Minibinder variants against TusB

The target was the sulfur transfer complex subunit TusB from Pasteurellaceae.

Target sequence: MLYTISRADYDSNQLQAIVSQFTENDAIVLWQDGVLQAVKNPQFFANCANVFVLETDLQARGLTTSLPVISFAALVEISEHFYPQIAL

Starting binder: KIAYLLFLQFLLRLVIAAKRDSQAARAKSRSGRDRAFYQQKINEMQALIERIERLIKRTLAAL

Backbone model:
């Protein structure tokens, strides 16, 4: 599945519980305000095989992260391999 | 299929916005090197817009 996170204000217990169940066939994209999760709570994604942070939204907010950063082109490619898409 | 369509439509809006930001940055650039850099970004975003629009059309046709 491809999960997308577009907001900064999630229930941390709910988000952590969802990510803890991910397999190598699951991916999560942090975009929009969701990139703040990569800065505030990078540990939530430590065991996630396929976590991706959209570079344009990081740059727009002046943020950096140690999590994998992707371009729009990479995101299009990812969306063709991970489905269905689920907005959190 | 509906989830993918919603994802693609949202992504398209983000790429259009990124293209517009690059156009504004190019307009502010004083050096030819900076203008060329932003022009390359504009061209990349336009190619992505066209690709996403084709994916949306294919997804709609499969419904």
């Amino acid at each position: 599945m491809l999960y997308t996170i577009s907001r900064a204000d999630y229930d941390s217990n709910q988000l952590q519980a969802i990510v803890s169940q991910f397999t190598e066939n699951d991916a999560i994209v942090l975009w929009q305000d969701g990139v703040l999760q990569a800065v505030k709570n990078p540990q939530f994604f430590a065991n996630c095989a396929n976590v991706f942070v959209l570079e344009t939204d990081l740059q727009a907010r002046g943020l950096t992260t140690s999590l994998p950063v992707i371009s729009f082109a990479a995101l299009v490619e990812i969306s063709e391999h991970f489905y269905p898409q689920i907005a959190l | 299929k509906i989830a993918y369509l919603l994802f693609l439509q949202f992504l398209l809006r983000l790429v259009i916005a990124a293209k517009r930001d690059s156009q504004a940055a190019r307009a502010k650039s004083r050096s030819g090197r900076d203008r060329a850099f932003y022009q390359q970004k504009i061209n990349e975003m336009q190619a992505l817009i066209e690709r996403i629009e084709r994916l949306i059309k294919r997804t709609l046709a499969a419904l």

All structures and outcomes described here are computed predictions, unverified by experiment.

With Y4I engineered into the binder, the target was predicted to find it a looser partner. Y4, in binder helix 1, had rested against target S79 and Q85, with a backbone hydrogen bond to Q85. The mutant could not be placed reliably, suggesting that isoleucine was a poor substitute for the ring. The starting design remained the running best.

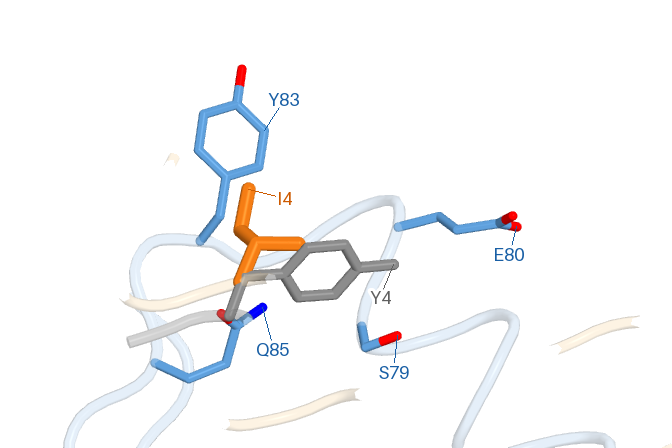
Y4I near target S79, E80, Y83 and Q85, with the old side chain gray, the new one orange and target residues blue. In every panel, a dashed line is a polar contact in that particular model; a bond that most other predictions lack is treated as absent in the text.

Per the model, binding after F10E moved upward relative to the running best. In helix 1, phenylalanine had contacted target W31 and Q32, whereas glutamate packed against W31 alone. A polar side chain may have suited the neighborhood of Q32, though the contacts did not establish why. F10E was carried forward.

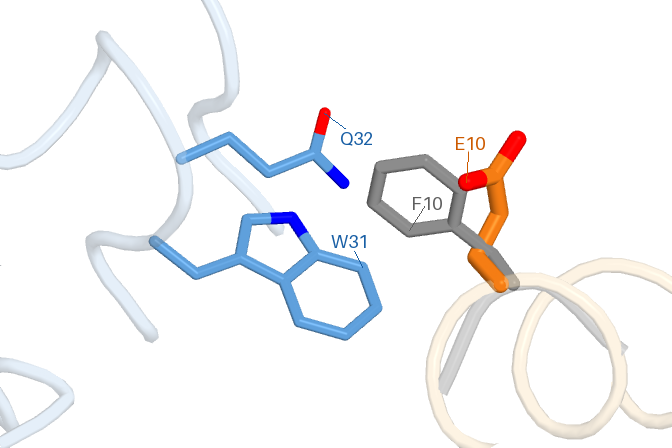
F10E beside target W31 and Q32.

Adding L14V+A18K was expected to make binding weaker. In helix 1, L14 had spanned target W31, Q32 and F72, but the shorter valine reached only F72, while binder position 18 switched from target F72 to T56. Binder F7 and I52 also lost target L2 and V76, respectively. Thinner coverage of the aromatic residues was a plausible cause, but neither mutation could be blamed alone. Both were dropped.

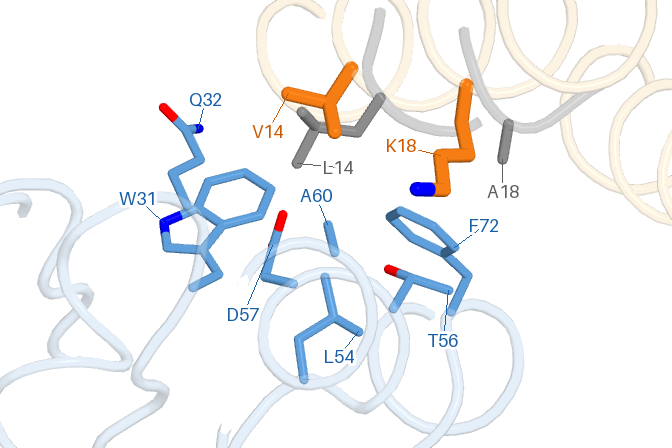
L14V+A18K among target W31, Q32, T56 and F72.

According to the structural model, L14Y decreased binding to the target. Tyrosine kept leucine's partners, added target L54 and D57, and hydrogen-bonded to D57. The extra contacts did not explain the decline, although accommodating a bulky ring may have cost more than they returned. Binder L14 was retained.

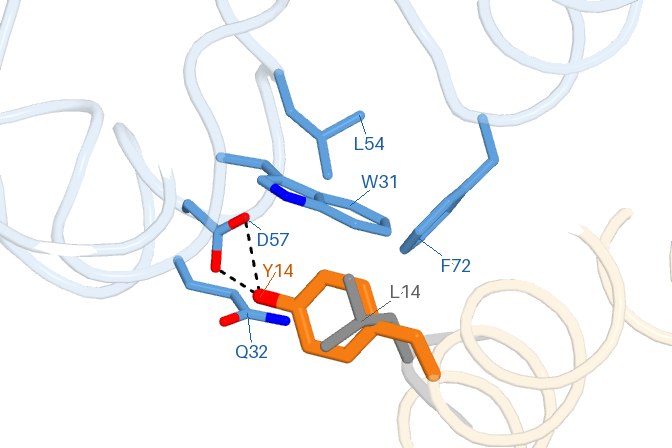
L14Y with target W31, Q32, L54, D57 and F72.

With V15M built in, the target was predicted to find the binder an essentially unchanged partner. Both side chains lay against target F72 from helix 1, so methionine's extra length apparently found nothing more to grip. The running best kept V15.

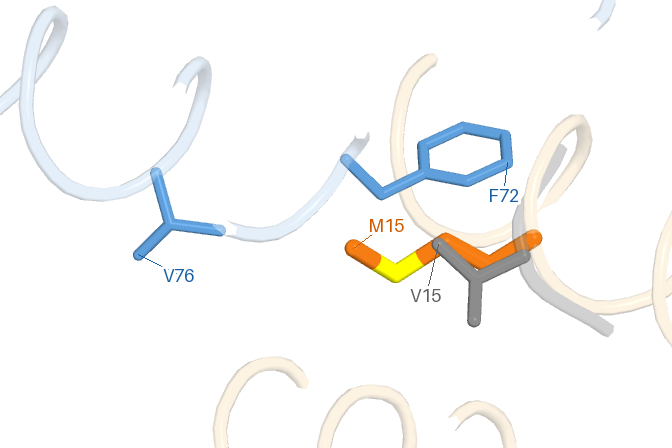
V15M near target F72 and V76.

Modelled binding after L55F moved downward from the running best. L55, in binder helix 2, had only grazed target V76 and E80, whereas phenylalanine settled against E80. Pressing a nonpolar ring against a carboxylate may have been unfavorable, and the mutation was set aside.

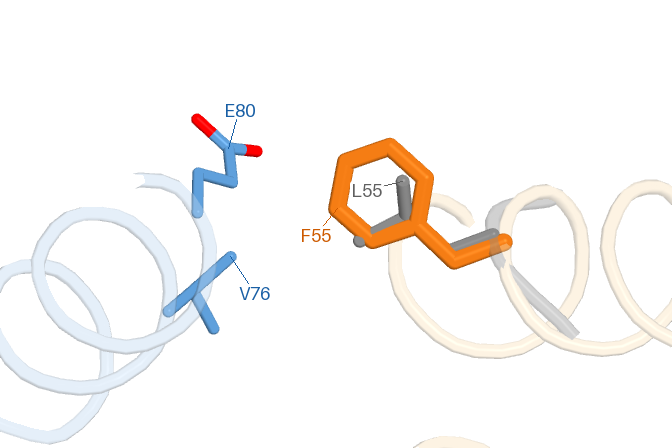
L55F beside target V76 and E80.

Introducing R51M was expected to make binding little different. Methionine preserved this helix 2 position's contact with target V76 but gave up the salt bridge to target E80, and binder I52 lost its contact with V76. The salt bridge therefore seemed to contribute little overall. R51 stayed.

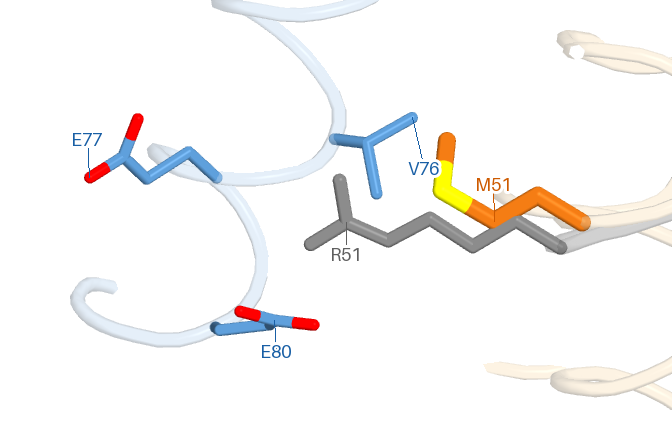
R51M with target V76, E77 and E80.

In the structural model, L11G decreased binding sharply. L11 had sat against target W31 and F72 from the middle of helix 1, and the mutant had no dependable bound arrangement. Glycine probably both emptied a hydrophobic contact and loosened the helix. It was not adopted.

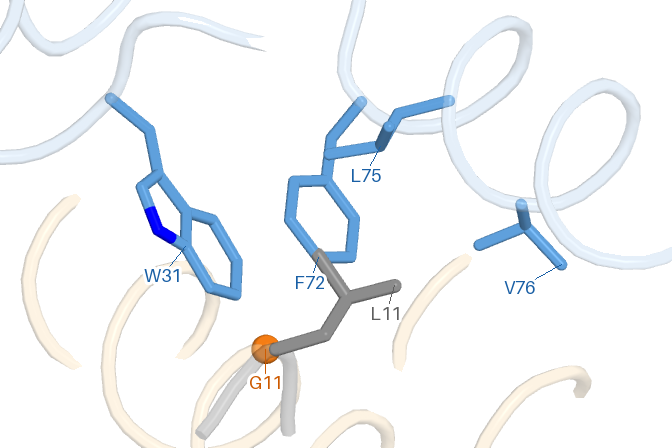
L11G facing target W31, F72, L75 and V76.

Given a binder bearing L11M, the target was predicted to hold it about as tightly as before. Methionine kept target W31 and F72 and also reached L75 and V76, while binder A18 lost target F72 and binder I52 lost target V76. A sizeable aliphatic side chain seemed sufficient here, with gains and losses perhaps cancelling. The running best kept leucine.

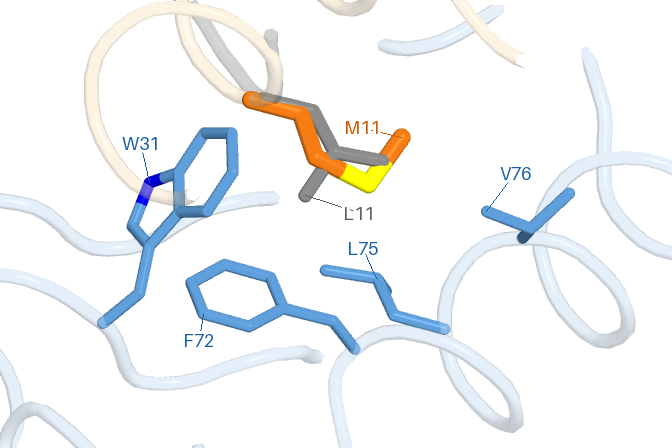
L11M facing target W31, F72, L75 and V76.

Per the model, L14F+L55I shifted binding downward. Phenylalanine met target W31, Q32 and F72 just as leucine had, and binder position 55 still only brushed target V76 and E80. The contacts offered no explanation. The result echoed L14Y, but the ring's effect could not be separated from that of L55I, and neither was kept.

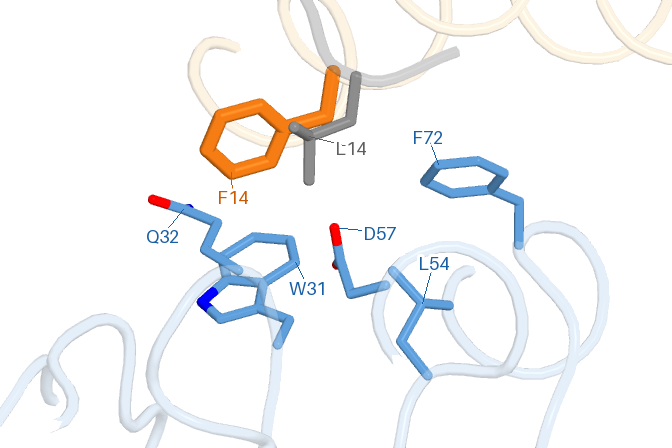
L14F among target W31, Q32, L54, D57 and F72.

Adding V15Y+A18L was expected to make binding much weaker. Both small helix 1 residues had fitted against target F72, and the mutant could not be positioned with confidence. Enlarging neighbors one helical turn apart may have crowded that ring, though their separate effects were unknown. The pair was discarded.

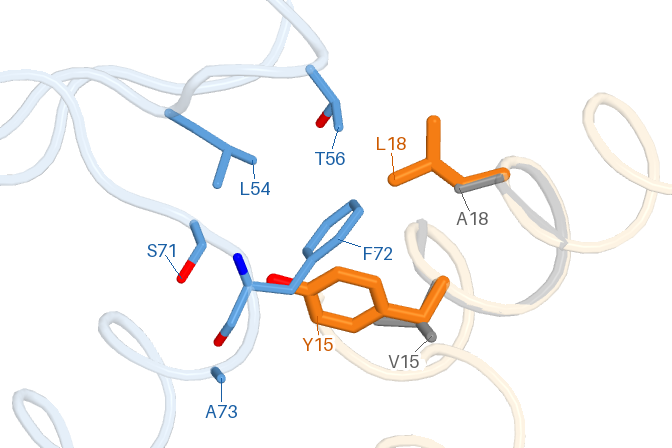
V15Y+A18L laid onto the earlier design's pose, near target L54, T56, S71, F72 and A73.

According to the structural model, M45Y+L48T increased binding to the target. Both helix 2 positions stayed on target F72, although threonine gave up leucine's contact with target A73. Elsewhere, binder Y4 gained a hydrogen bond to target S79, and target E80 gained packing from binder L55 and a salt bridge from binder R58. The helices may have settled slightly differently, but neither mutation could be credited alone. Both joined F10E in the running best.

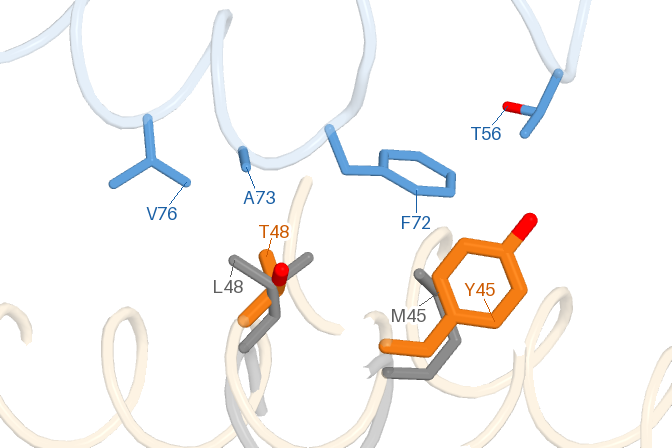
M45Y+L48T near target T56, F72, A73 and V76.

With L14Y engineered into this new background, the target was predicted to find the binder a far looser partner. Tyrosine again added target L54 and D57 to leucine's contacts, including the hydrogen bond to D57, while binder R58 lost its salt bridge to target E80. The repeated decline suggested that the ring fitted poorly despite its reach. L14 stayed.

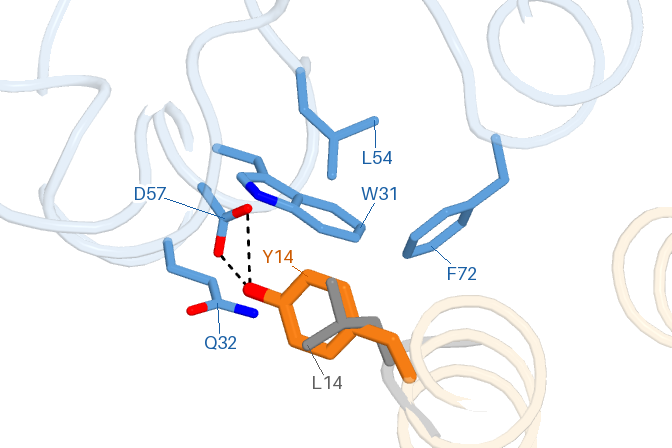
L14Y beside target W31, Q32, L54, D57 and F72.

Computed binding after K1S moved steeply upward relative to the running best. Lysine, in the binder's N-terminal loop, had made no lasting target contact, and serine only skimmed target Q85. So faint a contact hardly explained the gain; serine may have capped the start of helix 1, or the lysine may have been a liability. K1S was carried forward.

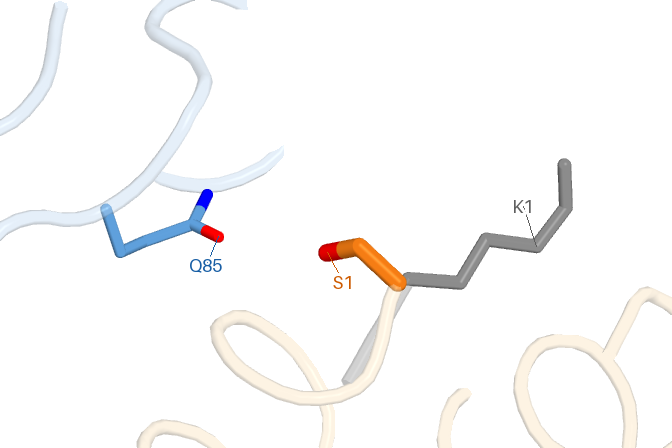
K1S near target Q85.

Adding S1T+Y45N was expected to make binding far weaker. Threonine lost serine's light touch on target Q85, and asparagine scarcely reached target F72, where tyrosine had packed. Binder L11 gained target V76. Uncovering F72 was a plausible cause, but position 1 had also proved sensitive, so responsibility remained unresolved. Neither mutation was kept.

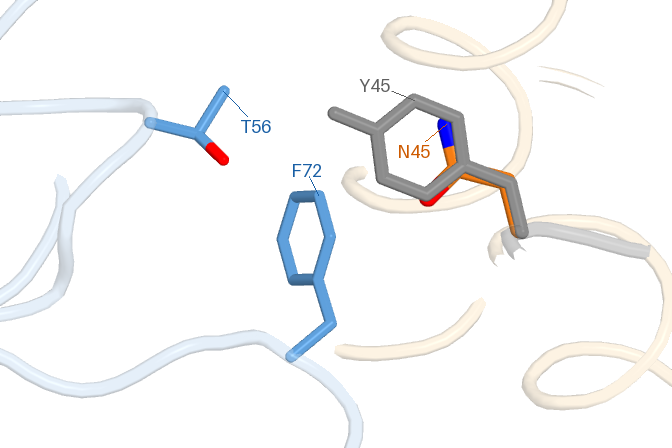
Y45N beside target T56 and F72.

According to the structural model, R58F left binding largely unaffected. In the running best, this helix 2 arginine only grazed target E80, and phenylalanine found no steady partner, as might be expected of a peripheral position. R58 was retained.

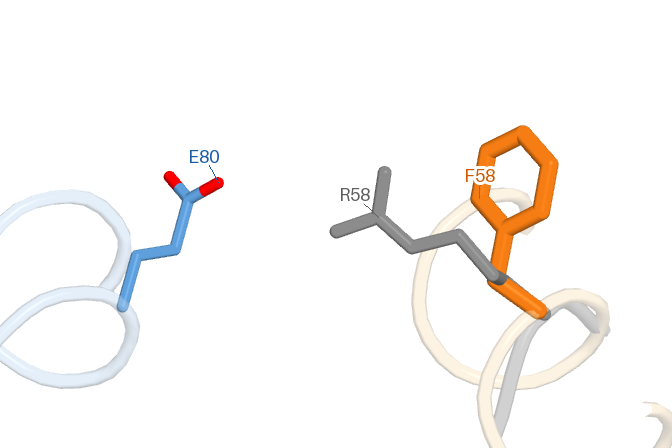
R58F near target E80.

The best design overall was K1S+F10E+M45Y+L48T, with a confidently modelled interface and far better predicted binding than the start.

Final binder: SIAYLLFLQELLRLVIAAKRDSQAARAKSRSGRDRAFYQQKINEYQATIERIERLIKRTLAAL

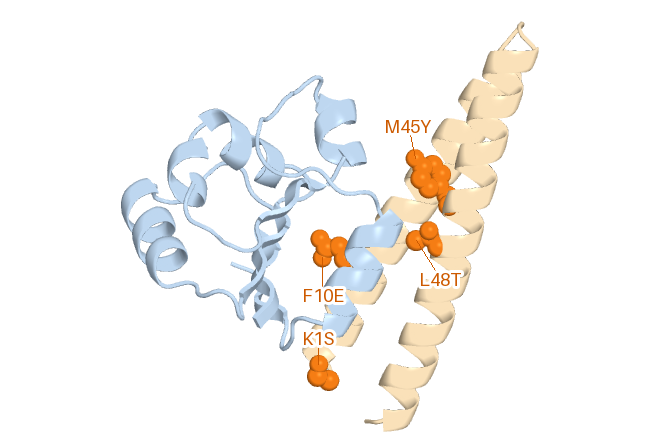
The final complex, with the target pale blue, the binder pale orange and side chains that differ from the start as orange spheres.

The predictions favored a binder that covered target W31 and F72 with closely fitting nonpolar side chains: leucine or methionine at binder position 11, leucine at 14, valine or methionine at 15, and alanine at 18, which was never varied alone. Tyrosine was preferred to isoleucine at binder position 4, against target S79 and Q85. Binder F7, never mutated, spanned target L2, T4, W31, L75, S79 and Q85. Glutamate was favored at binder position 10, where it finally hydrogen-bonded to target Q32, and serine at position 1.

On helix 2, the favored pair Y45 and T48 met target F72, while binder R51, I52 and L55 lined target V76, E77 and E80. Either arginine, at binder position 51 or 58, appeared replaceable. The predictions argued against glycine at binder position 11, tyrosine at 14 and phenylalanine at 55. Less directly, from paired mutations, they also disfavored valine or phenylalanine at 14, enlarging 15 and 18 together, and combining threonine at 1 with asparagine at 45.